Researcher: The target is a lipocalin-like domain-containing protein: MKKSIIFCALLVLFCSCSNDNIKAVTTDYQGKWELYQMSGNIPNGETTGAAMEWQEYYFFNTDGSFTKSRTRNGTKTEISGTYIITKIQEESFLELTYKTNSELIGSCYGNNKEELTILPNSVLSSSWKNCDGPGLEYKKTN

The starting design is a 92-residue minibinder: QENYVRALERVLAENKTNEAYVRYIIRLLFRAIKNGGKEVQKELRRIVAKGLKTNPALRERVIEELEQIANRKQFSRKIRRFARKLLKLLKQ

Computed backbone of the complex, before any changes:
Amino acid sequence: MKKSIIFCALLVLFCSCSNDNIKAVTTDYQGKWELYQMSGNIPNGETTGAAMEWQEYYFFNTDGSFTKSRTRNGTKTEISGTYIITKIQEESFLELTYKTNSELIGSCYGNNKEELTILPNSVLSSSWKNCDGPGLEYKKTN
Amino acid sequence: QENYVRALERVLAENKTNEAYVRYIIRLLFRAIKNGGKEVQKELRRIVAKGLKTNPALRERVIEELEQIANRKQFSRKIRRFARKLLKLLKQ
Repeated sequence: MKKSIIFCALLVLFCSCSNDNIKAVTTDYQGKWELYQMSGNIPNGETTGAAMEWQEYYFFNTDGSFTKSRTRNGTKTEISGTYIITKIQEESFLELTYKTNSELIGSCYGNNKEELTILPNSVLSSSWKNCDGPGLEYKKTN
Repeated sequence: QENYVRALERVLAENKTNEAYVRYIIRLLFRAIKNGGKEVQKELRRIVAKGLKTNPALRERVIEELEQIANRKQFSRKIRRFARKLLKLLKQ
């Protein structure tokens, strides 16, 4: 019995597009994505590198799982979940669902979900800034 | 600014019902609250209320999300007020 259906790739290829409007395969985003810039609601509040209030990255796996890690004040915290890729109109997103509630979840939703907008030049941008959260931008670093 | 109004109109015209569309609609509304003035916000509320008349299942899901937003203290008063105003239109 073969369960090694790479499943996400095959589903995307054979999908009638009735659910979630997924067009890209999860392998396109596999790897480490590091927070490289924070911004706030205060003008000229952008920070980079060591000046950022915390350090953070996602690691996305080809099987649709991910880990989010944050280091703040010397303490590393890590949580995990699953993700899918969704396209609506001309916008594409990674939509993350966490296994448990956590202060690491930066979301405008109240349901253990998080959303990263896929931007040009291999940038992921958190949607949390839309509801008074910080601006968080991520780049792939492998 | 006007791009998210047109995006909202196009999404509503697709007349689809799933959780991704619910989240996308809510996301566009948050953009309007953050970046738009009161008149843009009012226009977007009218557009959403009108567009959801023909999609009761999507309308009910959007109502459920707005009720959570209106009642969660972690959201600002501005966001909660917007949600309550839209709920009134949707429940007419």

Where do they meet?

Modeller: The binder's second helix lies across target strand residues I88, E91, F93, E95 and E115, and reaches the target's C108, Y109, N130 and C131. Its first helix meets the target's loop residue Q89, while binder residues 75 to 79 sit near target C131 and D132. All structures are computed, and each effect comes from comparing predicted interfaces rather than from measurement.

Researcher: In the model, does the binder's R31K mutant hold onto the target as well as before?

Modeller: Yes, just as well. This second-helix position trades a salt bridge to target E91 for packing against target N130, so the bridge seems dispensable. The starting design remains the parent sequence.

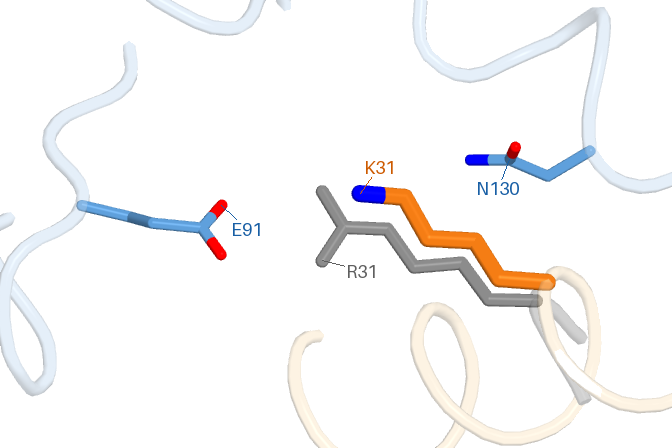
R31K beside target E91 and N130, with the old side chain gray, the new one orange and target residues blue. Each close-up shows one of several predicted models, with close polar atoms joined by dashes; only those that persist from model to model count as bonds in the text.

Researcher: What's the binding verdict on Y21H/R31L/E65Q?

Modeller: Indifferent: no real predicted change, so the parent stays. Binder H21 only grazes target I88, where tyrosine packed, and L31 swaps the bridge for target N130, as lysine did. Binder Q65 remains marginal, and V11 loses target Q89.

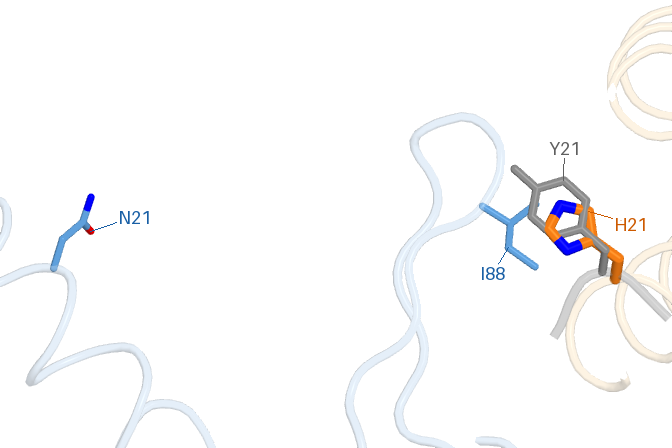
Y21H with target N21 and I88.

Researcher: Does E14F/K16R raise predicted binding?

Modeller: It doesn't; it lowers it, and the binder can't be placed reliably. Phenylalanine cannot make the hydrogen bond from first-helix E14 to target Q89. That is the likelier cause, since binder K16 has no regular contact, but the two aren't separated.

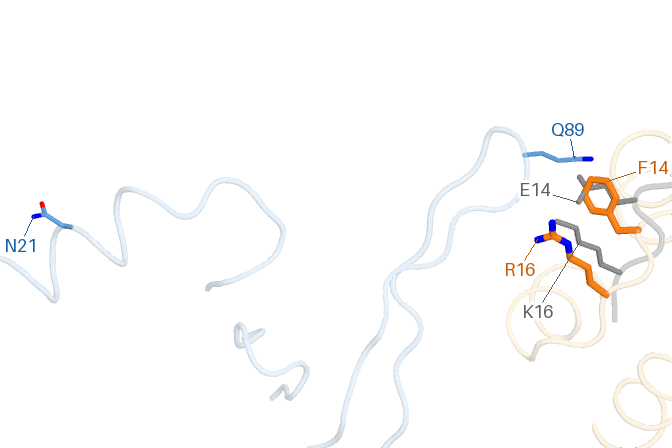
E14F/K16R with target N21 and Q89.

Researcher: Does T17G/E65Q/R72S damage binding?

Modeller: It doesn't; computed binding is stable. Binder Q65, on the fourth helix, now packs on target Y109 and hydrogen-bonds to its backbone, and binder F75 gains target Y109 and G110. The binder's loop positions 17 and 72 had little contact to lose. The extra contacts bring no net gain, and the parent is unchanged.

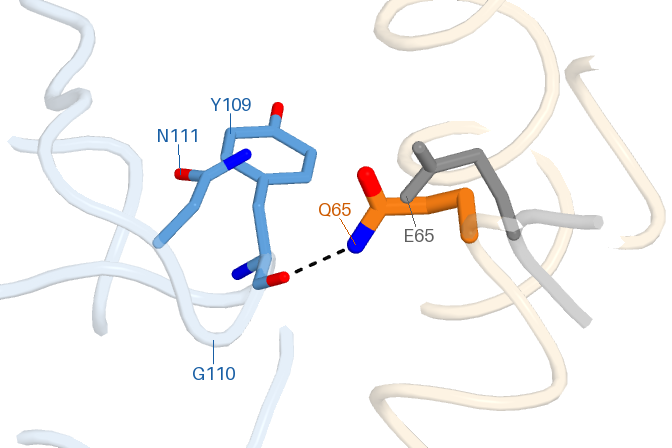
E65Q with target Y109, G110 and N111.

Researcher: Would N18D/R27M be considered affinity-maturing?

Modeller: Yes, predicted affinity rises greatly, and this becomes the parent sequence. Binder R27, in the second helix, had salt bridges to target E91 and E115 and a hydrogen bond to target T117. Methionine keeps only the packing on target F93, and loop residue D18 has no steady contact. Perhaps a flexible nonpolar chain suits that aromatic surface better than a charge that must shed water, but the contacts don't explain the gain, and neither mutation is isolated.

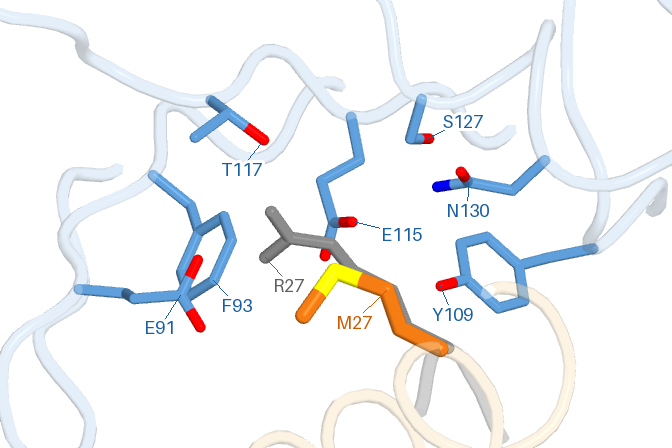
R27M with target E91, F93, Y109, E115, T117, S127 and N130.

Researcher: Does Y21M/Y24V still hold on as well?

Modeller: No, it is predicted to hold on far less well, with no dependable placement. Binder Y21 packed on target I88, while Y24 covered target I88, Q89, E91 and F93 and hydrogen-bonded to E91. Valine has neither that reach nor the hydroxyl, so I suspect position 24, though methionine may contribute.

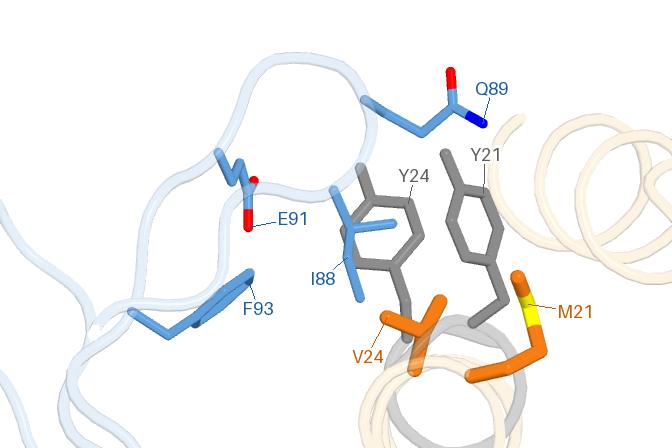
Y21M/Y24V with target I88, Q89, E91 and F93.

Researcher: And the verdict on R10K/R23N/R31Y?

Modeller: Unfavorable: much weaker predicted binding, and an uncertain complex. Binder R23 loses its place against target E95 and Y109, and R31 can no longer bridge to target E91; R10 only brushed target Q89. Short, polar asparagine may cover Y109 poorly, or tyrosine may crowd position 31.

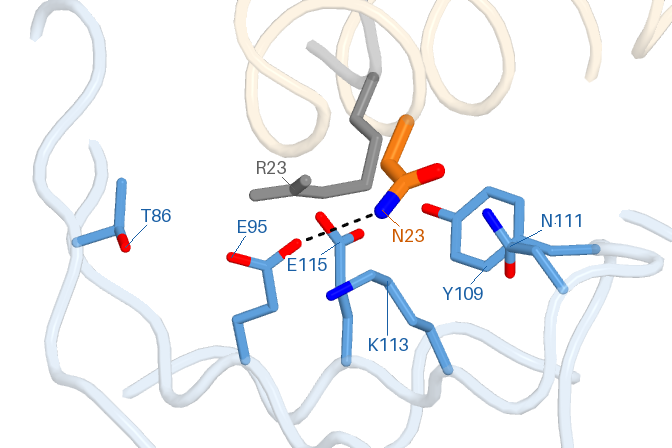
R23N with target T86, E95, Y109, N111, K113 and E115.

Researcher: Does Y21V/R23K/F30Q raise binding?

Modeller: It doesn't; predicted binding falls steeply, and no convincing arrangement emerges. Lysine keeps the charge at binder position 23, but two rings disappear: Y21 from target I88, and F30 from target C108, N130 and C131. Polar glutamine plausibly suits the cysteines badly, though the blame can't be divided.

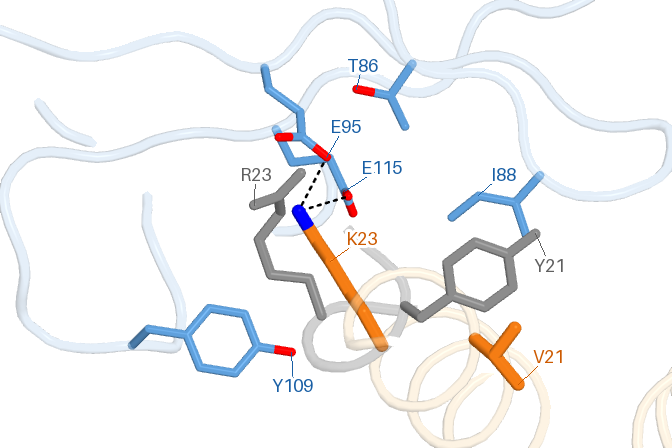
Y21V and R23K with target T86, I88, E95, Y109 and E115.

Researcher: Does Y21H/E65Q/F75L damage binding?

Modeller: It doesn't; modelled binding improves, giving a new parent sequence. Binder H21 keeps a ring on target I88, and Q65 lightly touches target Y109. Loop residue L75 retains target C131 but gives up C108. Leucine may fit there more comfortably, yet Y21H and E65Q appeared earlier only in other combinations, so it can't take sole credit.

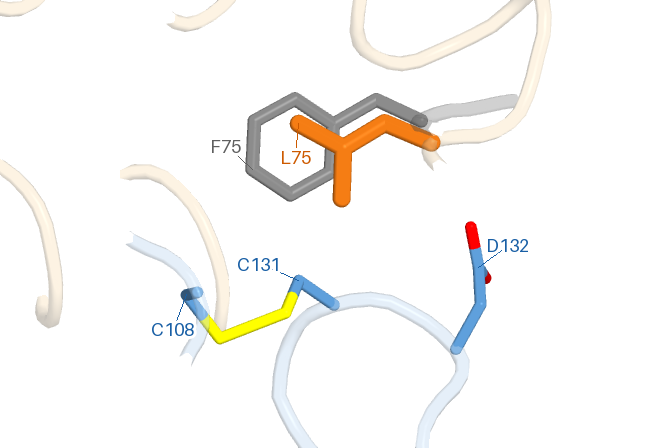
F75L with target C108, C131 and D132.

Researcher: Is F30A/I79L affinity-maturing?

Modeller: No, it erodes predicted affinity. Binder F30 spanned target C108, Y109, N130 and C131, whereas alanine just skims N130. On the fifth helix, L79 loses isoleucine's contact with target C131. Binder L75 picks up target C108, but uncovering this largely nonpolar patch probably costs more.

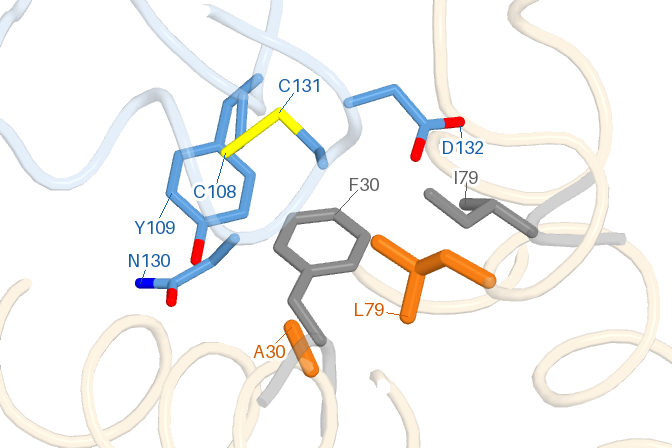
F30A/I79L with target C108, Y109, N130, C131 and D132.

Researcher: Does A7S/R23H/L75D hold on as well as the parent?

Modeller: Yes, about as well in the model, and it isn't carried forward. Binder position 7 loses its backbone hydrogen bond to target Q89, and charged D75 hardly reaches the target cysteines. Binder H23 gives up the bridge to target E95, but packs on target Y109 and K113 and bonds to the Y109 backbone. Binder R10, Q65 and R72 add packing, so gains and losses may cancel.

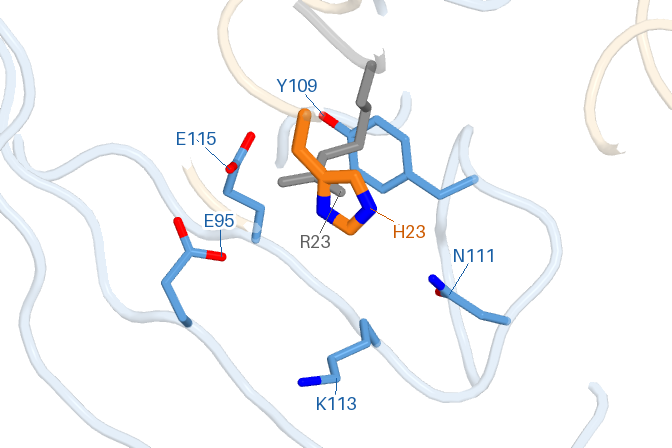
R23H with target E95, Y109, N111, K113 and E115.

Researcher: What's the verdict on A7L/K78R?

Modeller: Favorable: stronger predicted binding, and both enter the parent sequence. Binder L7 packs on target Q89 in place of alanine's backbone hydrogen bond. R78 forms a salt bridge with target D132, where lysine had no lasting contact. Binder V11, L75 and S76 also gain packing. Either mutation, or both, may be securing an edge of the interface.

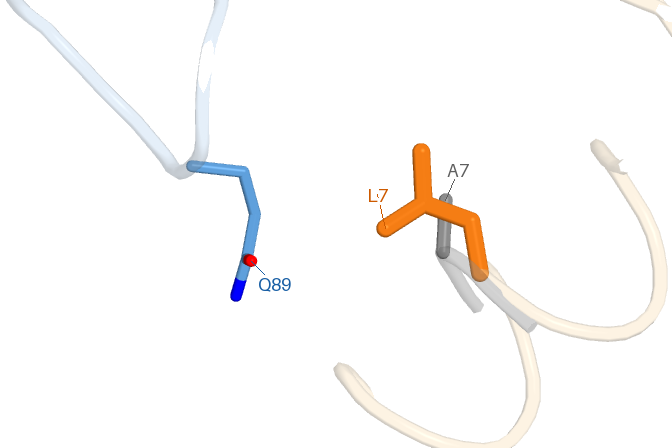
A7L with target Q89.

Researcher: Does R23I raise binding?

Modeller: It doesn't; computed binding is flat, so the parent stands. Isoleucine packs on target C108 and Y109, dropping both the bridge to target E95 and the nearby like charge of target K113. Binder E19 gains target N111 and K113 but nears the negative E95, while binder Y24, M27 and F30 each lose a contact. It looks like an even trade.

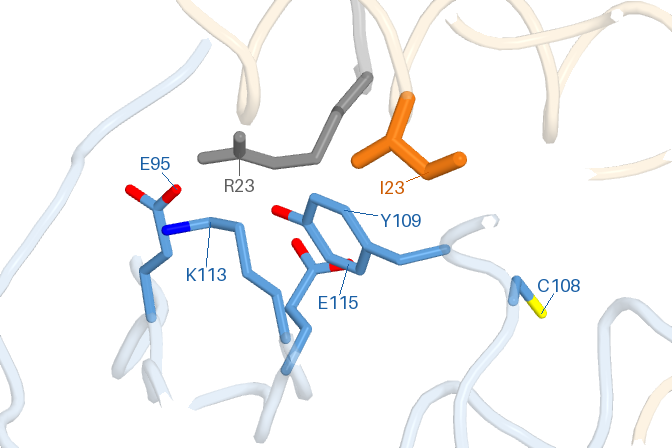
R23I with target E95, C108, Y109, K113 and E115.

Researcher: Does V11S/R23L damage binding?

Modeller: It doesn't; predicted binding is stable, and the parent is retained. Binder S11 hydrogen-bonds to target Q89 instead of packing on it, while binder E14 loses its own bond there. L23 gives up target E95 but stays on target Y109, and binder E19 again finds target N111 and K113. Position 23 evidently needn't be charged.

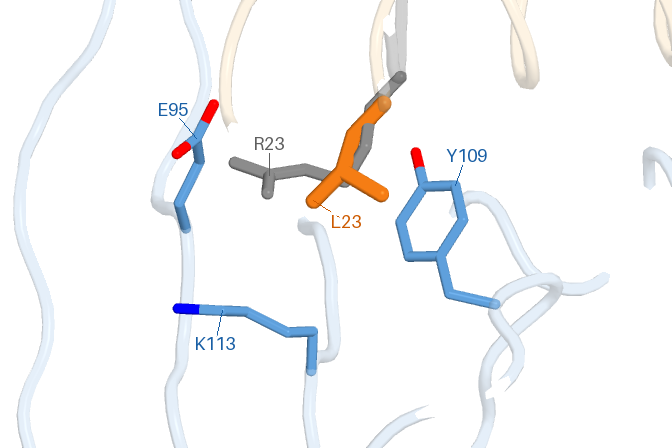
R23L with target E95, Y109 and K113.

Researcher: Would L7A/Y24Q/S76A count as affinity-maturing?

Modeller: No, predicted affinity drops sharply, and the binder's placement becomes unreliable. The mutations remove leucine's packing on target Q89, serine's hydrogen bond to target D132, and the tyrosine ring on target I88 and F93. Earlier parents managed with alanine at 7, and both mutants lacking binder Y24 fare badly, which suggests the ring matters without proving it.

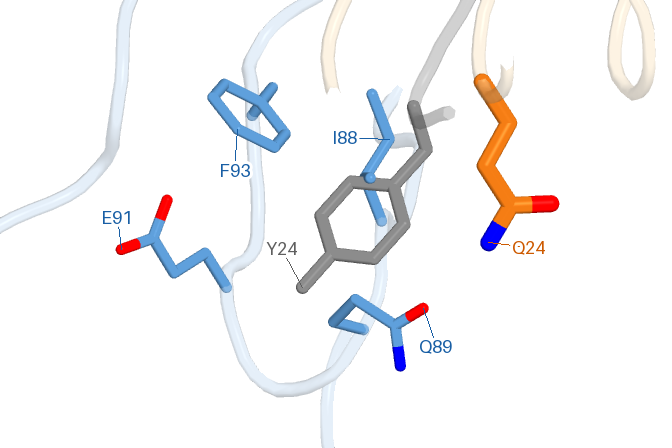
Y24Q with target I88, Q89, E91 and F93.

Researcher: Does L28I/Q65N still hold on as well?

Modeller: Yes, just as well by prediction, so the parent stays. Binder L28 only grazed target E91, and Q65 the target loop from Y109 to N111. Neither replacement keeps a steady contact, so both positions seem peripheral.

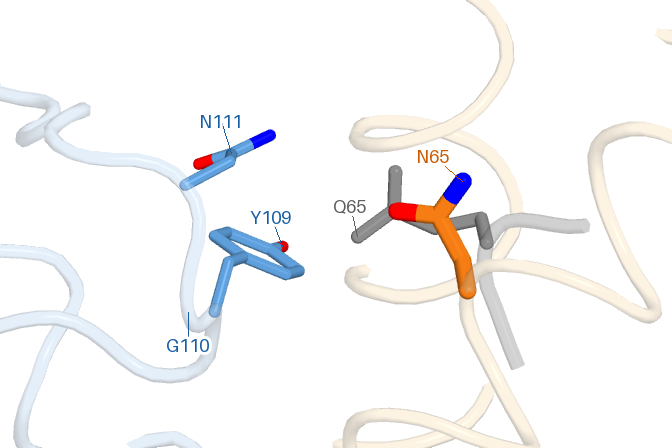
Q65N with target Y109, G110 and N111.

Researcher: And the verdict on R23H alone?

Modeller: Favorable: stronger predicted binding, and it is kept. Histidine packs on target C108 and Y109, losing the bridge to target E95 but removing arginine's charge beside target K113. Binder E19 engages target N111 and K113, and M27 shifts from target F93 to C108. A mostly neutral ring may suit Y109, though isoleucine's similar contacts brought no gain, so contacts alone don't explain it. The earlier histidine mutant had a different parent and two other mutations, which may have masked the benefit.

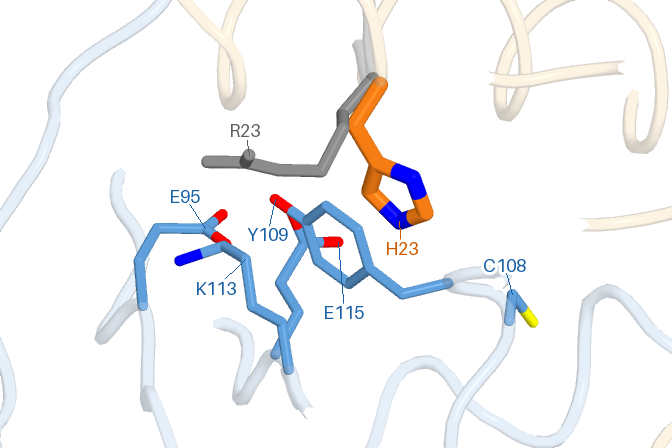
R23H with target E95, C108, Y109, K113 and E115.

Researcher: Which design is best overall?

Modeller: That last one, carrying A7L/N18D/Y21H/R23H/R27M/E65Q/F75L/K78R. Its interface is confidently modelled, and it is predicted to bind far better than the start: QENYVRLLERVLAENKTDEAHVHYIIMLLFRAIKNGGKEVQKELRRIVAKGLKTNPALRERVIEQLEQIANRKQLSRRIRRFARKLLKLLKQ

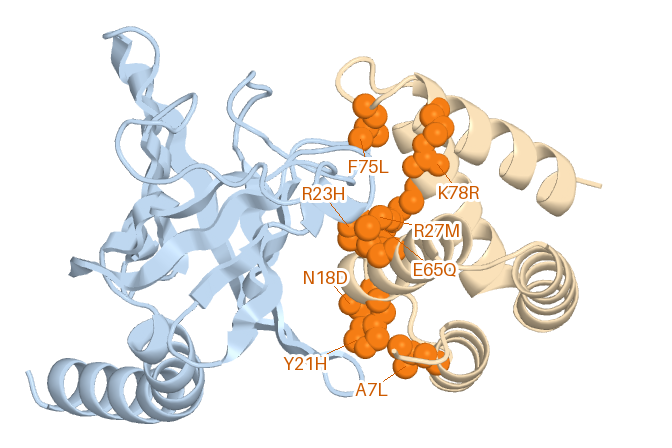
The final complex, with the target pale blue, the binder pale orange and side chains that differ from the start as orange spheres.

Researcher: So what does this target want from a binder?

Modeller: The predictions favor a second helix with Y24 over target I88, E91 and F93, a ring at 21 against target I88, and F30 near target C131. They favor histidine at 23 against target Y109, with arginine, isoleucine or leucine tolerated, and methionine at 27, though that arrived with D18.

At the edges, they favor binder L7 and E14 around target Q89, nonpolar L75 and I79 by the target cysteines, and S76 and R78 facing target D132. Many of these preferences come from combined mutants.

Avoid replacing the binder's rings at 24 and 30 with small or polar side chains, and be wary of a bulky nonpolar residue at 14. Don't protect every salt bridge: those from binder positions 23, 27 and 31 can each go without a predicted loss of binding.